# A helical minibinder on the sheet of a methyltransferase

The surface covered by the binder was a patch of β-strands bearing aliphatic and aromatic side chains, bordered by loops and several charged residues. It belonged to a class I SAM-dependent methyltransferase from Bacillota, and the binder was a three-helix protein of 72 residues.

Target sequence: MNLAKRILDVCCGSKLFWFQKHHPDVVYMDIRQEHGDIHGKHVHVDPDVIGDFRNIPYDDGRFDMVVFGPPHLRWAGPNSIMKAQYGQLSETWSQDIAQGFKECMRVLKSGGFLIFKWNECQIRVNEVLKLMDTTPLFGNRRGDTHWLVFTKKECQNEEIS

Starting binder sequence: MSPYERALEMFVRQLLLLIRLEREGAPSGALRRQARRLVQAVAEGPPSPELFAKMRRFERRLEEELRRARAQ

The two are predicted to dock like this:
């Protein structure tokens, strides 16, 4: 039986970090699908759904949790290996990230949680946070990598106040 | 692993258990409210050993409720 999955990972990449790969409750999305060896590195991006985080192909309020770990590199040298492995942000990165955050919040249920991953080696996390219309609930930093947790306010509470 | 990374991992596991419990048709409203209160406690400061103990007890309760729902 194909039960509706309640968690979305919108830029899943190779699914390496916090979550078990192929978790039965997670939809894995990425704009790319890539397999192969690139200069001795094995690249596996094999999403369940090929999609663009700027226009997520799901209805409003579909998920209990959304993981948003977009590409964090604006500049890659002429060596395409880094671009192939992790993707690269375009010149419109600030607009793209802002739209992606908006789309993640749209598909997230009222009272749901968004987990944002960001590596600030090239673009500081504070510059990215300026693109968002809410502040994180809490977060963690390990080296340049941040995990920030956001919540979506419950609409009923908003109507009361 | 930092306390916040550990708390996040536990929260994800708890949410997954809640989703599975709801798929079995069991009531979940009070349990979801408890999960939100635990996450809010994480947000209010570094998680203490006492908070982790509460989170582990809650996870065990969710697992027990899921076993009961599946045995029906």

Binder helix 1 ran from target N140 and R142, across M65 and F113, to R6 and D25. Helix 2 lay against target G111, F113, L137 and F138. All structures and binding effects were computed rather than measured, with a model scoring each interface. Each variant was made from, and compared with, the best design so far, called the baseline.

## Around target R6, D64 and M65

The edit I19→E, in helix 1, was far inferior by the score. Isoleucine had rested against target R6 and I7, whereas the glutamate variant could not be placed reliably. A carboxylate is costly to remove from water and was probably a poor substitute for this nonpolar contact.

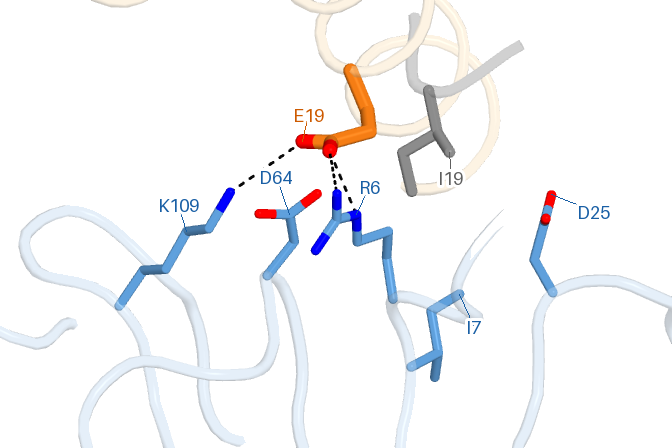
I19→E, with the old side chain in gray, the new one in orange, and target R6, I7, D25, D64 and K109 in blue. Each close-up shows one of several predicted models, with close polar atoms joined by dashes; the text follows the consensus of the predictions, so the two can differ.

In helix 2, R32→I had a strongly negative predicted effect. Arginine had formed a salt bridge with target D64 while lying near the like charge of target R6. Isoleucine could do neither, and with no dependable pose for the variant, the cause of the loss remained uncertain.

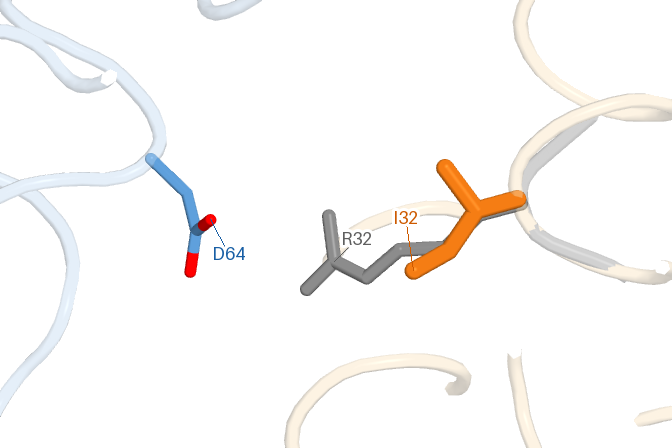
R32→I beside target D64, with the variant laid onto the baseline pose.

The score rated L15→V, in helix 1, inferior to the baseline. Leucine had packed against target M65, and with valine the binding mode became uncertain. Valine's shorter reach and weaker preference for helices may both have contributed.

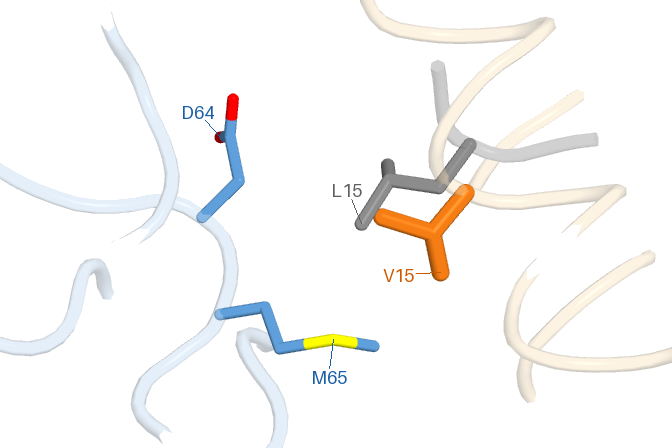
L15→V with target D64 and M65.

## The aromatic patch and its border

Together, M1→Y at the binder's N-terminus and V39→I in helix 2 had a neutral predicted effect and were not retained. Either residue at position 1 only grazed target R142. Isoleucine kept valine's contacts with target F113 and F138, suggesting room for one more carbon but little benefit from it.

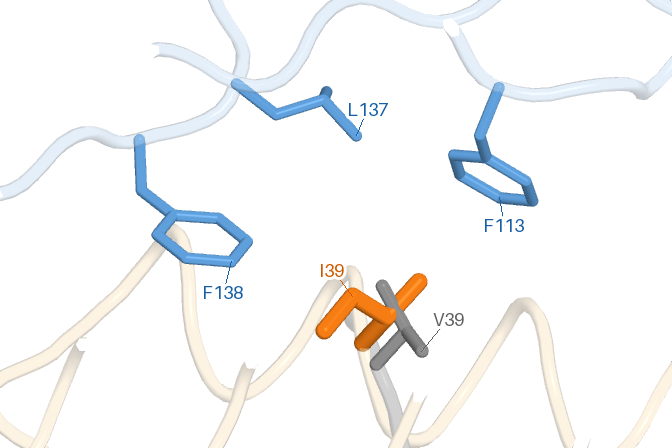
V39→I with target F113, L137 and F138.

At the same position, V39→Y was inferior by the score. Valine's fit against the two target phenylalanines gave way to an unreliable pose. The phenol ring was probably too bulky or too polar for this site.

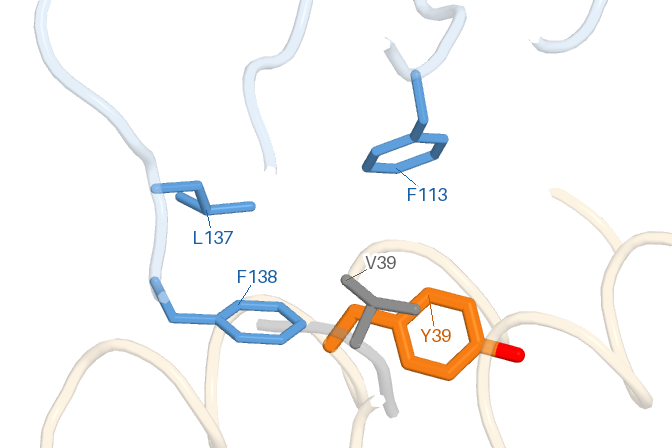
V39→Y with target F113, L137 and F138.

The predicted effect of E22→K, in helix 1, was strongly negative. Glutamate had only brushed target R6, yet the lysine variant had no well-defined placement. Direct contacts explained little, although repulsion from the target arginine was plausible.

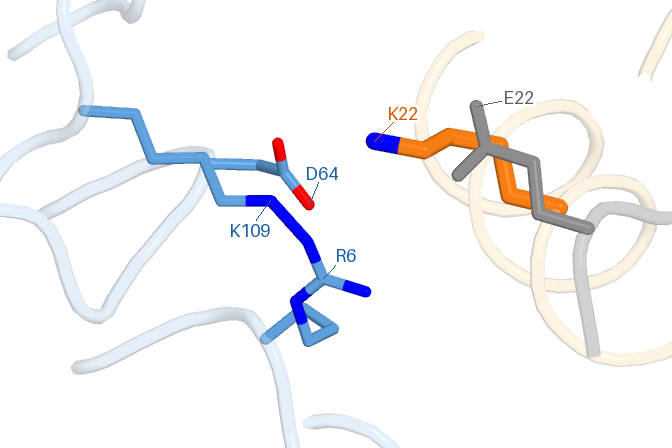
E22→K laid onto the baseline pose, with target R6, D64 and K109.

The helix 2 edit R36→W scored as inferior. Arginine had donated a hydrogen bond to the backbone of target G111, and no trustworthy arrangement emerged with tryptophan. Its large, rigid indole may have been hard to accommodate there.

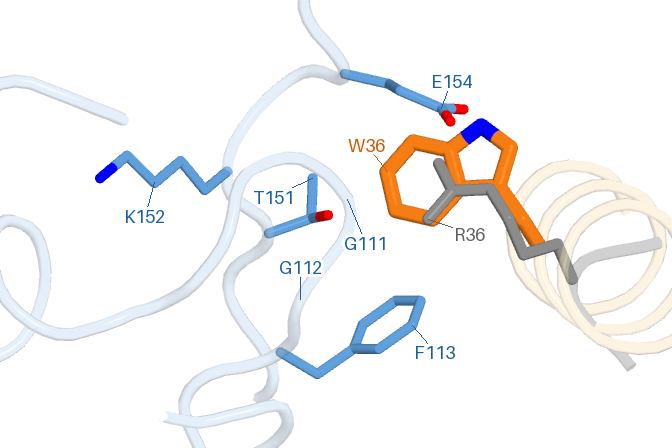
R36→W with target residues including G111, F113, T151 and E154.

## The contact face of helix 1

Combining E5→D with V12→M had a negative predicted effect. Binder E5 had leaned on target N140 and paired with target R142, while binder V12 had met target M65. The variant lacked a reliable pose. Aspartate may have reached too little or methionine too far, but their effects could not be separated.

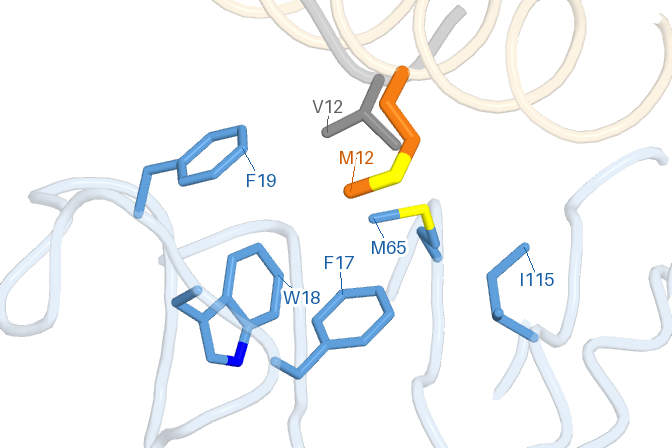
V12→M with target F17, W18, F19, M65 and I115.

The pair F11→I and L15→K was also inferior by the score. The original side chains had covered target F113 and M65, respectively, and the variant could not be positioned with confidence. Losing an aromatic ring or bringing a charge onto nonpolar surface could each have been responsible.

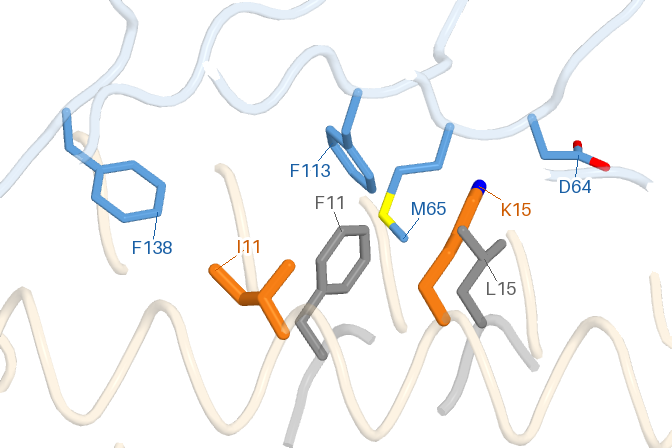
F11→I and L15→K with target D64, M65, F113 and F138.

## Helices 2 and 3 and the surface around target F138

With A35→L in helix 2 and R57→A in helix 3, the variant was far superior by the score and became the baseline. Neither position touched the target consistently, before or after. Elsewhere, binder R23 gained a hydrogen bond to the backbone of target L3, and binder A43 lost contact with target F138. These shifts hardly explained the gain. Better packing within the binder was a possibility, but neither edit could be credited alone.

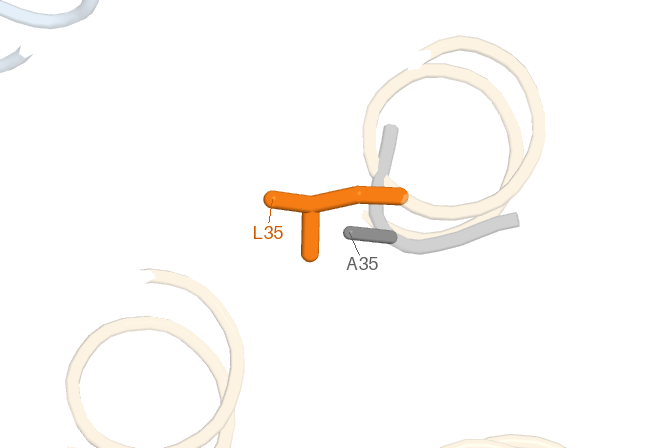
A35→L, with no target residue close enough to be drawn.

On this baseline, A43→M in helix 2 had a strongly negative predicted effect. Alanine had sat against target L137, whereas methionine left the pose unresolved. The helix probably approached the target too closely for a long side chain.

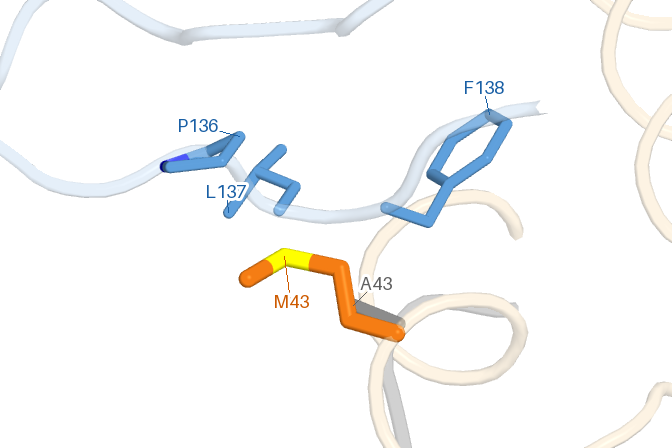
A43→M laid onto the baseline pose, with target P136, L137 and F138.

The helix 1 edits Y4→T and F11→I gave a variant far inferior by the score. Threonine kept tyrosine's contact with target F138 and also met target N140, to which binder E5 gained a hydrogen bond. Isoleucine lost phenylalanine's packing against target F113 and only skimmed F138. Reduced aromatic coverage was a plausible cause, although F11→I, present in two inferior variants, was never tested alone.

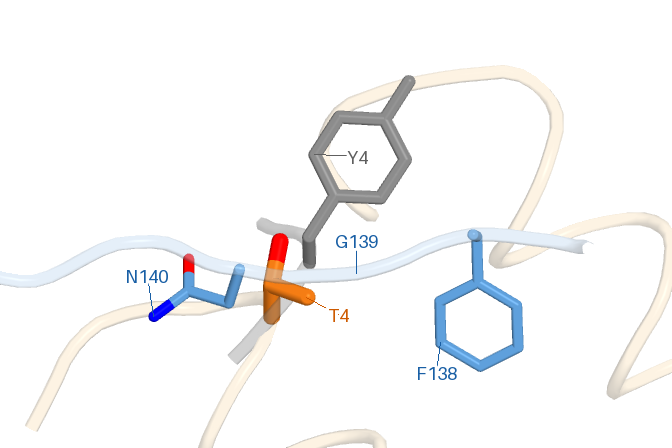
Y4→T with target F138, G139 and N140.

## The rim, from target G111 to D25

The predicted effect of R32→K was negative. Arginine had bridged to target D64 despite the nearby positive charges of target R6 and K109, while lysine made no lasting contact. Positive charge alone was apparently insufficient.

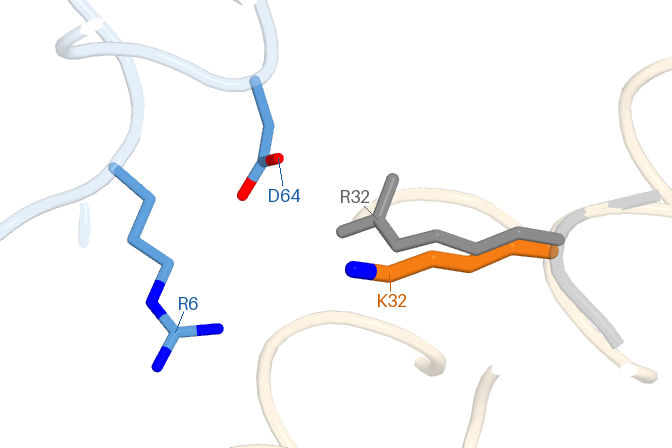
R32→K with target R6 and D64.

The variant R32→Y was about level with the baseline by the score and was not kept. In place of the salt bridge, tyrosine lay against target K109 and F113 and hydrogen-bonded to the backbone of target G111. Considered with isoleucine and lysine, this suggested that the position needed a steady contact, which either arginine or tyrosine could supply.

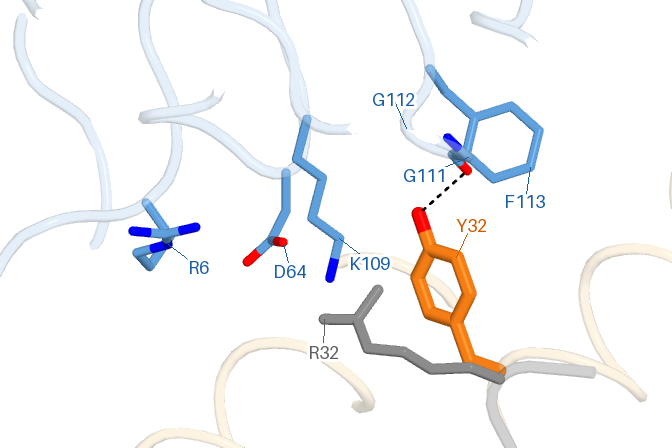
R32→Y with target residues including D64, K109, G111 and F113.

Pairing L16→I in helix 1 with A43→G in helix 2 had a neutral predicted effect, leaving the baseline in place. Isoleucine kept the contact with target I7 and exchanged target H23 for M65, while glycine lost alanine's contact with target L137. Binder F11 and L15 gained nonpolar contacts, but binder S2 and Y4 lost their holds on target N140 and F138. Gains and losses may have cancelled.

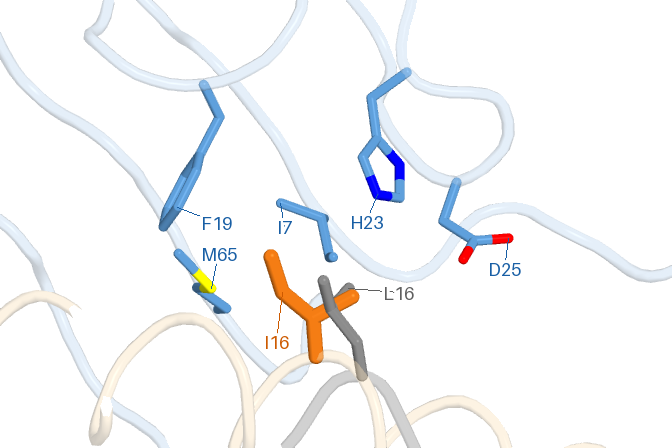
L16→I with target I7, F19, H23, D25 and M65.

By the score, R36→H was superior, and it was carried forward. Histidine gave up a salt bridge that arginine made with target E154 in this baseline, but kept the hydrogen bond to the target G111 backbone and added packing against target G111 and F113. Its compact ring seemed to fit where the larger tryptophan had not.

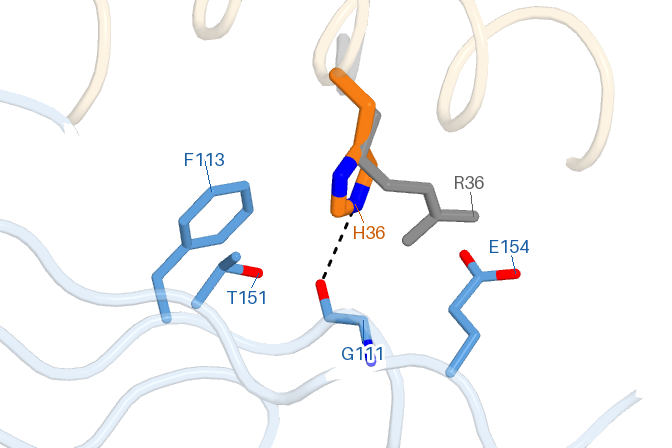
R36→H with target G111, F113, T151 and E154.

Near the end of helix 1, R23→V had a positive predicted effect and entered the baseline. Arginine had hydrogen-bonded to the backbone of target A4 and paired with target D25, whereas valine scarcely reached target A4, R6 and D25. Binder R32 also lost its bridge to target D64. However, binder F11, L15 and L16 gained contacts with target F138, F113 and M65, respectively. Releasing polar links at the rim may have let the helix settle onto the nonpolar center.

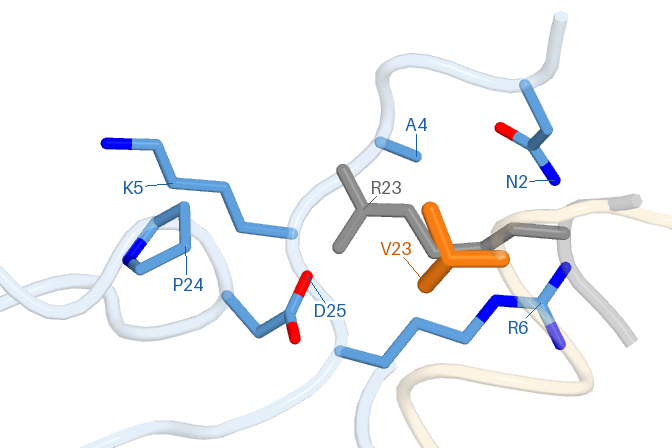
R23→V with target residues including A4, R6 and D25.

## The interface as a whole

The best design carried R23→V, A35→L, R36→H and R57→A. It was far superior to the start by the score, and its interface was predicted with confidence.

Final binder sequence: MSPYERALEMFVRQLLLLIRLEVEGAPSGALRRQLHRLVQAVAEGPPSPELFAKMRAFERRLEEELRRARAQ

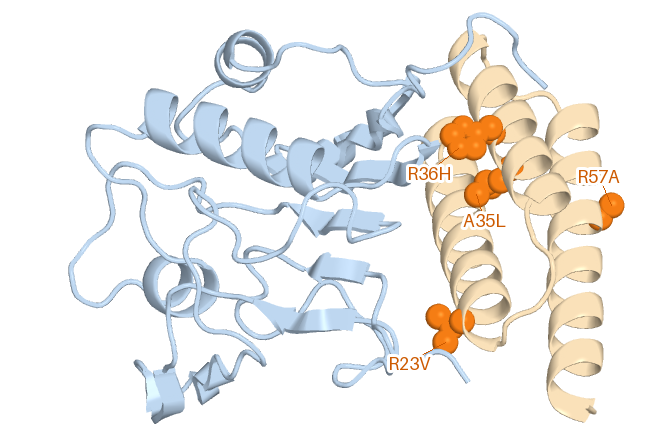
The final complex, with the target in pale blue, the binder in pale orange, and side chains that differ from the start as orange spheres.

The predictions favored a continuous nonpolar face over target I7, M65, F113 and F138. On the binder, this meant aromatic residues at positions 4 and 11, aliphatic ones of leucine or isoleucine size at 15, 16 and 19, valine or isoleucine at 39, and a small residue at 43. At the rim, they favored histidine at 36, valine over arginine at 23, glutamate over lysine at 22, and arginine or tyrosine at 32. Binder E5 and R20 retained salt bridges to target R142 and D25, though their individual value was untested. Outside direct contact, binder L35 and A57 were favored as a pair.

The predictions disfavored charge within the nonpolar face, a shorter side chain at 15, the joint loss of the rings at 4 and 11, isoleucine or lysine at 32, and the bulk of tryptophan at 36, tyrosine at 39 or methionine at 43.